# Substitutions in a nanobody against Ribonuclease G

An aspartate lies in a strand of Ribonuclease G from Enterobacteriaceae, a charged side chain just ahead of two valines and a methionine. This strand ran through the site chosen for a nanobody. All structures and outcomes here were computed, with each effect judged from a predicted interface rather than an experiment.

Target sequence: METVCYEIMREIVRVHHAYDSDRFLVYASPAVAEALKGEESHALAEVEIFVGKQVKVQVEPLYNQEQFDVVMM

Starting nanobody, numbered sequentially along the chain: QVQLQESGGGLVQAGGSLRLSCTVSGRLPSNFLMGWFRQAAGKGREFVAAMIWRSGAGYHTDSVKGRFTISKDSAKNTMYLQMNSLKPEDTAVYYCAHKAGRAYNLSEEGFDNWGQGTQVTVSS

In the starting model, the nanobody's CDR1 and CDR2 both reached that aspartate, the target's Asp69, while CDR3 made backbone hydrogen bonds to the target's Val70 and Met72. Every substitution was made in the nanobody, on the current lead.

## Trial 1: N31D

N31D in CDR1 was predicted to destabilize the complex. Asn31 had hydrogen-bonded to the target's Asp69, and the variant had no reliable placement. Swapping an amide for a carboxylate probably removed a donor and set two negative charges together.

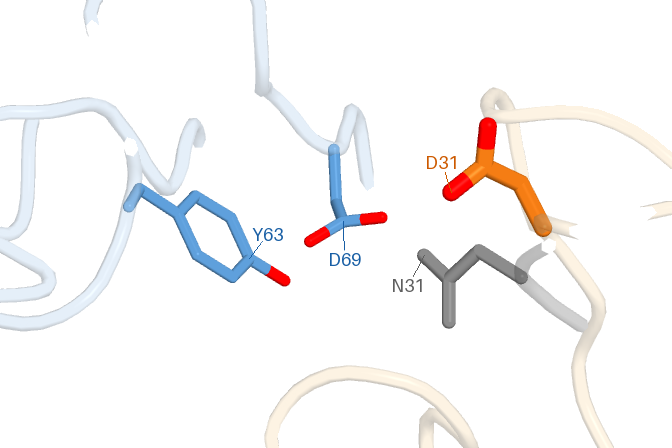
N31D near target Tyr63 and Asp69, with the old side chain gray, the new one orange and target residues blue. Only one of the repeated predictions is pictured each time, with dashes for its possible hydrogen bonds; the discussion ignores those that don't recur across predictions.

## Trial 2: G110A

With G110A in CDR3, computed binding fell sharply. Gly110 had only grazed the target's Tyr19, so its contacts hardly explain why the docking became uncertain. The loop may need a backbone shape that glycine adopts more easily.

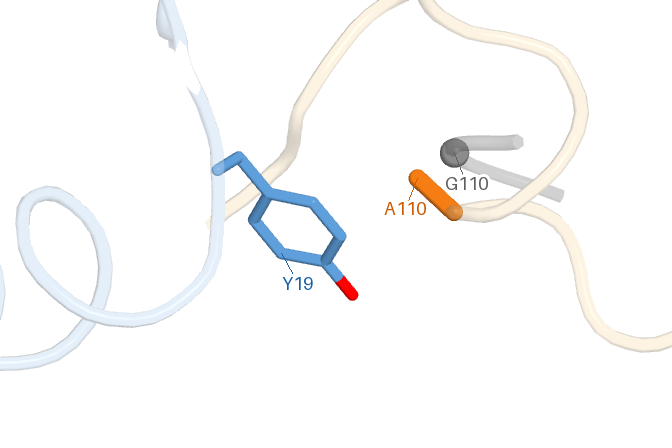
G110A beside target Tyr19.

## Trial 3: N31R and N105W

Combining N31R with N105W gave a much poorer predicted binder. Asn31 had bonded to target Asp69, and Asn105 in CDR3 had rested against target Tyr19 and Met72. No dependable model emerged, and either larger side chain could have caused crowding.

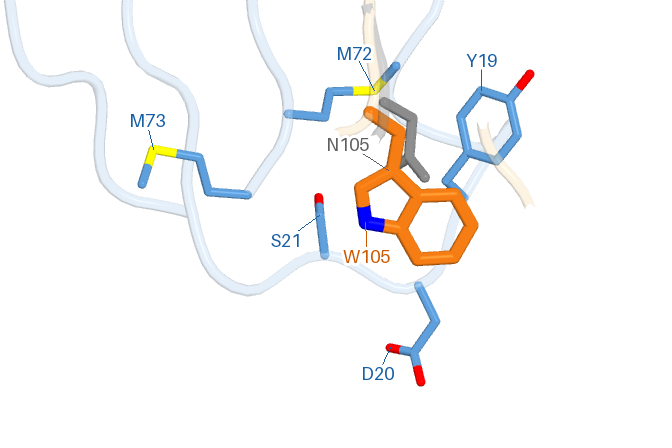
N105W among target Tyr19, Asp20, Ser21, Met72 and Met73.

## Trial 4: R102W and A103W

After R102W and A103W in CDR3, the modelled interface deteriorated severely, leaving the binding mode unclear. Arg102 had formed a salt bridge with target Glu7, packed against Phe68 and bonded to the Val70 backbone, while Ala103 had touched target Val15. The pair removed a charge and added considerable bulk, effects this trial could not separate.

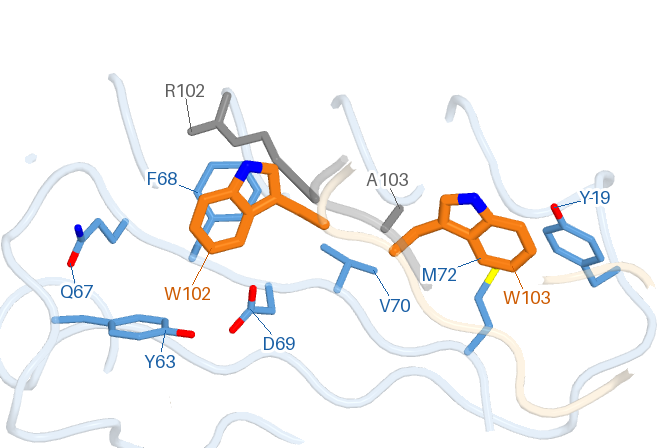
R102W and A103W, laid onto the earlier design's pose, with target Tyr19, Tyr63 and Gln67 through Val70, plus Met72.

## Trial 5: S107D

S107D was expected to make a far weaker binder. Ser107 in CDR3 had merely brushed target Tyr19, yet the variant could not be placed with confidence. Repulsion from the target's neighbouring Asp20 is one possible reason.

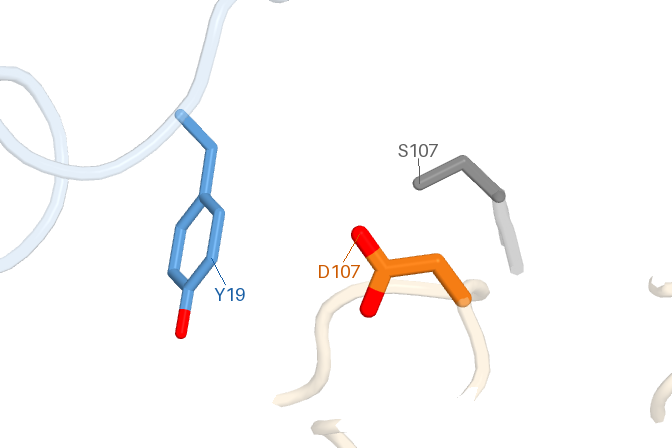
S107D near target Tyr19.

## Trial 6: S55G and L106K

Together, S55G and L106K were predicted to destabilize the complex greatly. Ser55 in CDR2 had lain against target Glu60 and Tyr63, and Leu106 in CDR3 against target Val71. A looser loop, a charge on a hydrophobic surface, or both might explain the lack of a convincing model.

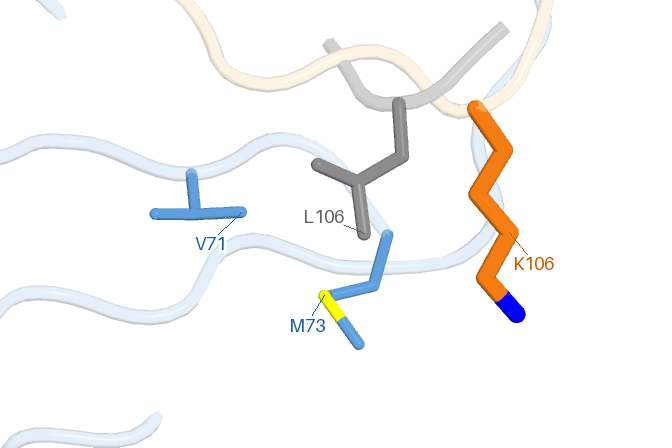
L106K, laid onto the earlier design's pose, beside target Val71 and Met73.

## Trial 7: S55T

Computed binding dropped steeply with S55T, and the docking was unreliable. Threonine keeps serine's hydroxyl but branches close to the backbone, which may fit poorly where Ser55 had met target Glu60 and Tyr63.

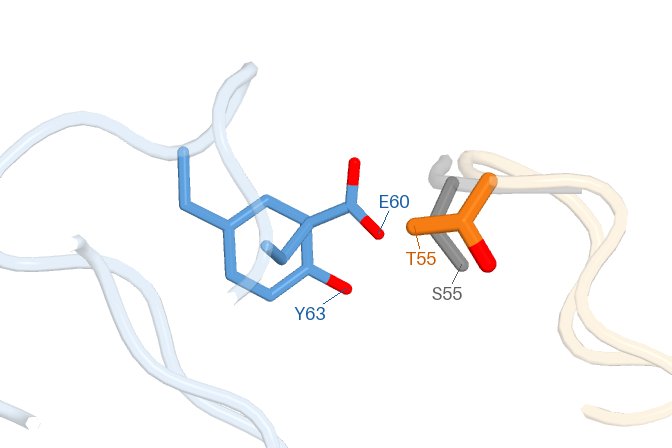
S55T between target Glu60 and Tyr63.

## Trial 8: R102Y

R102Y yielded a poorer predicted binder. Tyrosine kept the packing against target Phe68 and the backbone bond to Val70, but exchanged the Glu7 salt bridge for a hydrogen bond and packing with Glu11. Nanobody Ala103 also lost touch with target Val15. A positive charge apparently suited this acidic helix better than a neutral ring.

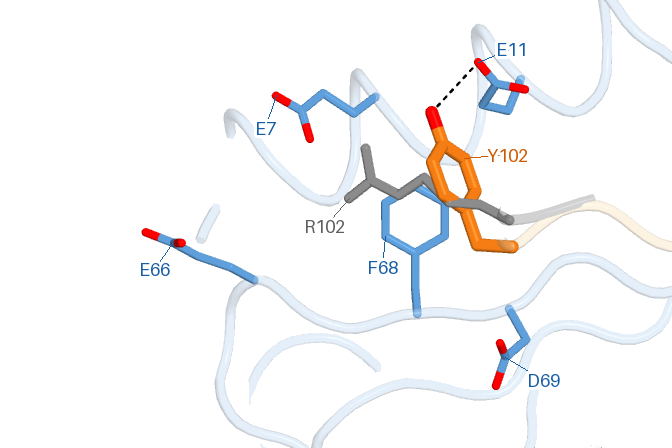
R102Y with target Glu7, Glu11, Glu66, Phe68 and Asp69.

## Trial 9: Y59F

The modelled interface improved with Y59F in CDR2, and this variant became the current lead. Tyr59 had hydrogen-bonded to target Tyr27 and packed against it and Met73. Phenylalanine gave up the bond, kept the packing and added target Leu25 and Val71. Without the hydroxyl, the ring seemingly settled better into this hydrophobic patch. The contact between nanobody Ala103 and target Val15 vanished here too, suggesting it was dispensable.

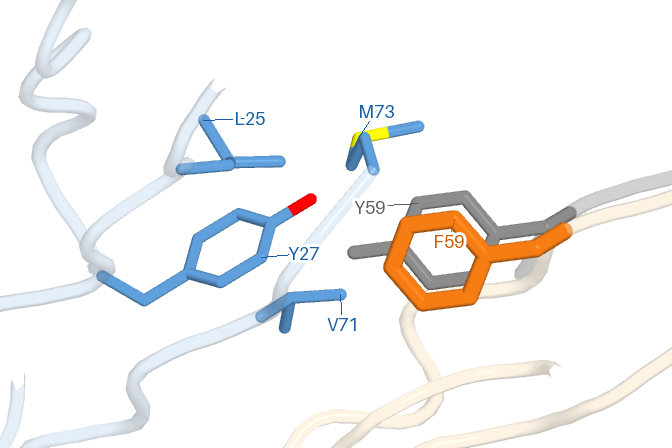
Y59F among target Leu25, Tyr27, Val71 and Met73.

## Trial 10: F59S

F59S made a much weaker expected binder, with no trustworthy placement. Small, polar serine presumably could not replace the ring that had covered target Leu25, Tyr27, Val71 and Met73.

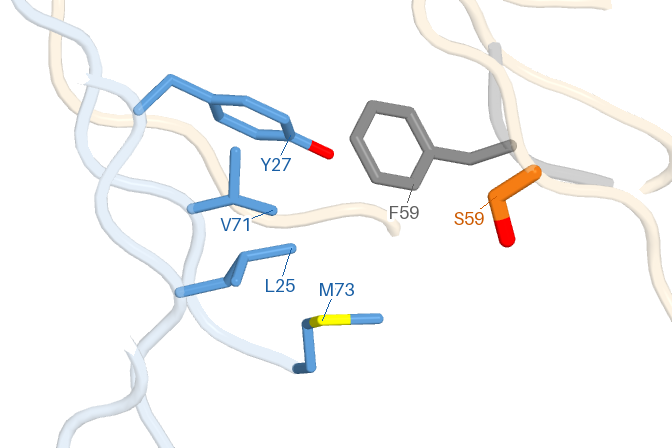
F59S facing target Leu25, Tyr27, Val71 and Met73.

## Trial 11: S107A and E109D

S107A with E109D left computed binding essentially unchanged, and the pair was not kept. In the current lead, Ser107 had no persistent target contact, and alanine made none either. Glu109, also in CDR3, only skimmed target Tyr19, as did the shorter aspartate.

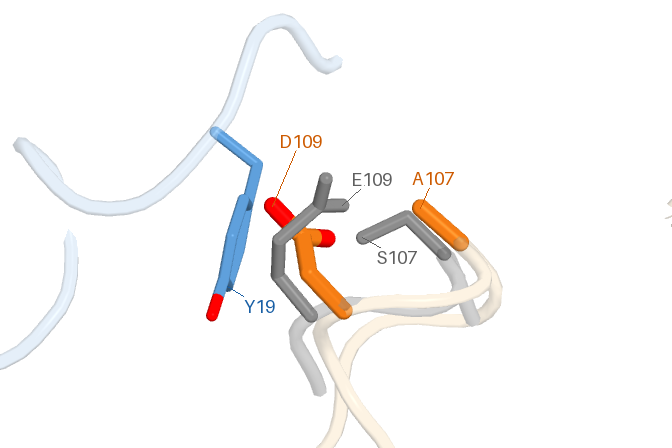
E109D and S107A near target Tyr19.

## Trial 12: Y104L

Y104L in CDR3 was predicted to be strongly destabilizing. Tyr104 had packed against target Asp69 while its backbone bonded to Val70 and Met72, and the variant's position was uncertain. Leucine has the same backbone groups, so the likely problem was its branched, nonpolar side chain replacing a flat ring.

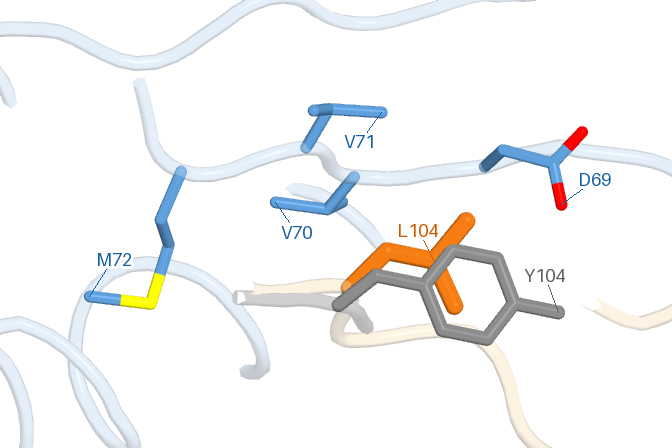
Y104L along target Asp69, Val70, Val71 and Met72.

## Trial 13: Y104H and S107R

Y104H with S107R produced a better predicted binder, and both were carried forward. His104 preserved tyrosine's backbone bonds and packing, then added a hydrogen bond to target Asp69 and contact with Val71. Arg107 lightly touched target Asp20, where serine had lacked a regular partner. A polar ring and a positive charge both make sense near aspartates, but neither substitution was tested alone.

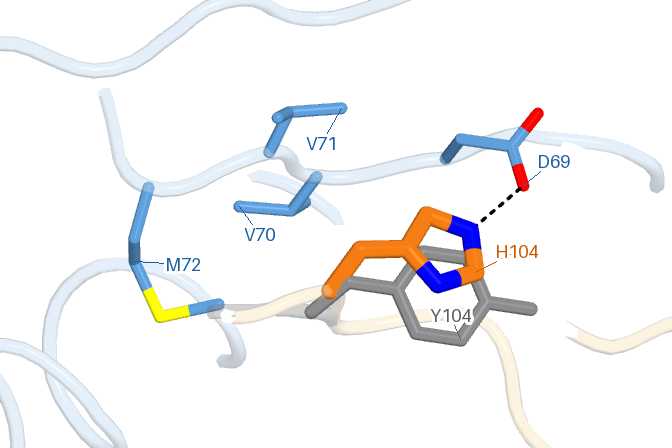
Y104H along target Asp69, Val70, Val71 and Met72.

## Trial 14: P29S

Computed binding went up with P29S in CDR1, which joined the current lead. Neither proline nor serine touched the target consistently, so direct contacts do not explain the gain. Removing proline's constraint may have let the loop adjust.

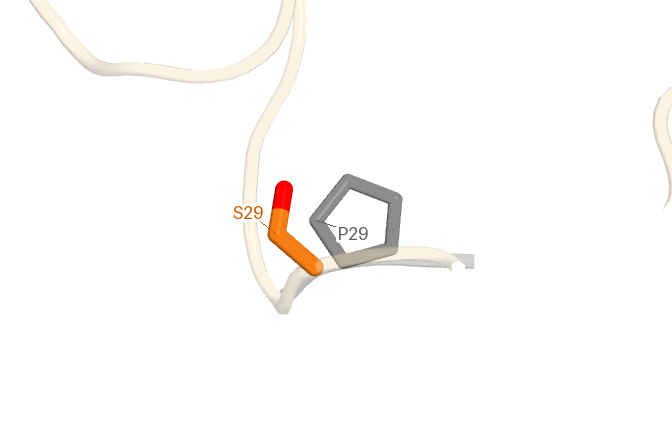
P29S, with no target residue close enough to be drawn.

## Trial 15: N31R and F59K

The modelled interface deteriorated badly under N31R and F59K, and no credible docking remained. Arginine replaced the asparagine bonded to target Asp69, while lysine replaced the ring on target Leu25, Tyr27, Val71 and Met73. A charge probably suited that hydrophobic patch poorly, though either substitution could have contributed.

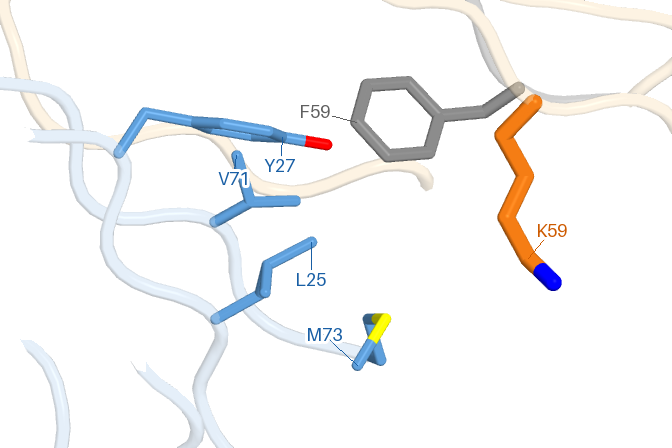
F59K facing target Leu25, Tyr27, Val71 and Met73.

## Trial 16: S55R

S55R was expected to give a weaker binder. Arginine retained serine's contacts with target Glu60 and Tyr63, formed a salt bridge with Glu60 and reached Tyr27. However, nanobody Ala57 lost its own packing against that tyrosine. As with threonine, a larger side chain may have disturbed the fit of CDR2, at a cost the salt bridge did not repay.

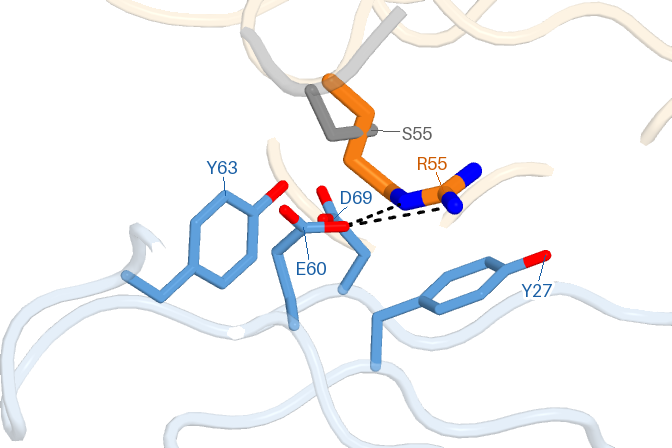
S55R with target Tyr27, Glu60, Tyr63 and Asp69.

## The final design and what the target wants

The best design carried P29S, Y59F, Y104H and S107R. It was a far better predicted binder than the start, with a confidently modelled interface in which Arg107 hydrogen-bonded to the backbone of target Asp20.

Final nanobody: QVQLQESGGGLVQAGGSLRLSCTVSGRLSSNFLMGWFRQAAGKGREFVAAMIWRSGAGFHTDSVKGRFTISKDSAKNTMYLQMNSLKPEDTAVYYCAHKAGRAHNLREEGFDNWGQGTQVTVSS

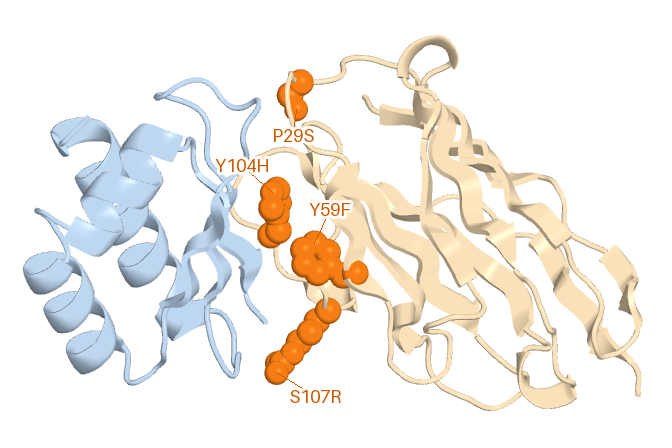
The whole final complex, with the target pale blue, the nanobody pale orange and side chains that differ from the start as orange spheres.

The predictions favored a CDR3 whose backbone pairs with target Val70 and Met72, supported by a flat ring at nanobody position 104 and an arginine at 102 that reaches target Glu7. They favored phenylalanine at 59 on the target's Leu25, Tyr27, Val71 and Met73, and asparagine at 31 as a partner for target Asp69. Histidine at 104 and arginine at 107 were supported as a pair. Asn105 and Leu106 remained in the interface, but were never changed alone.

Elsewhere in the nanobody, the models preferred serine at 55, glycine at 110 and serine over proline at 29. They argued against new negative charges at 31 or 107, a small polar residue at 59, leucine at 104 and extra bulk at 55, even when it brought a salt bridge.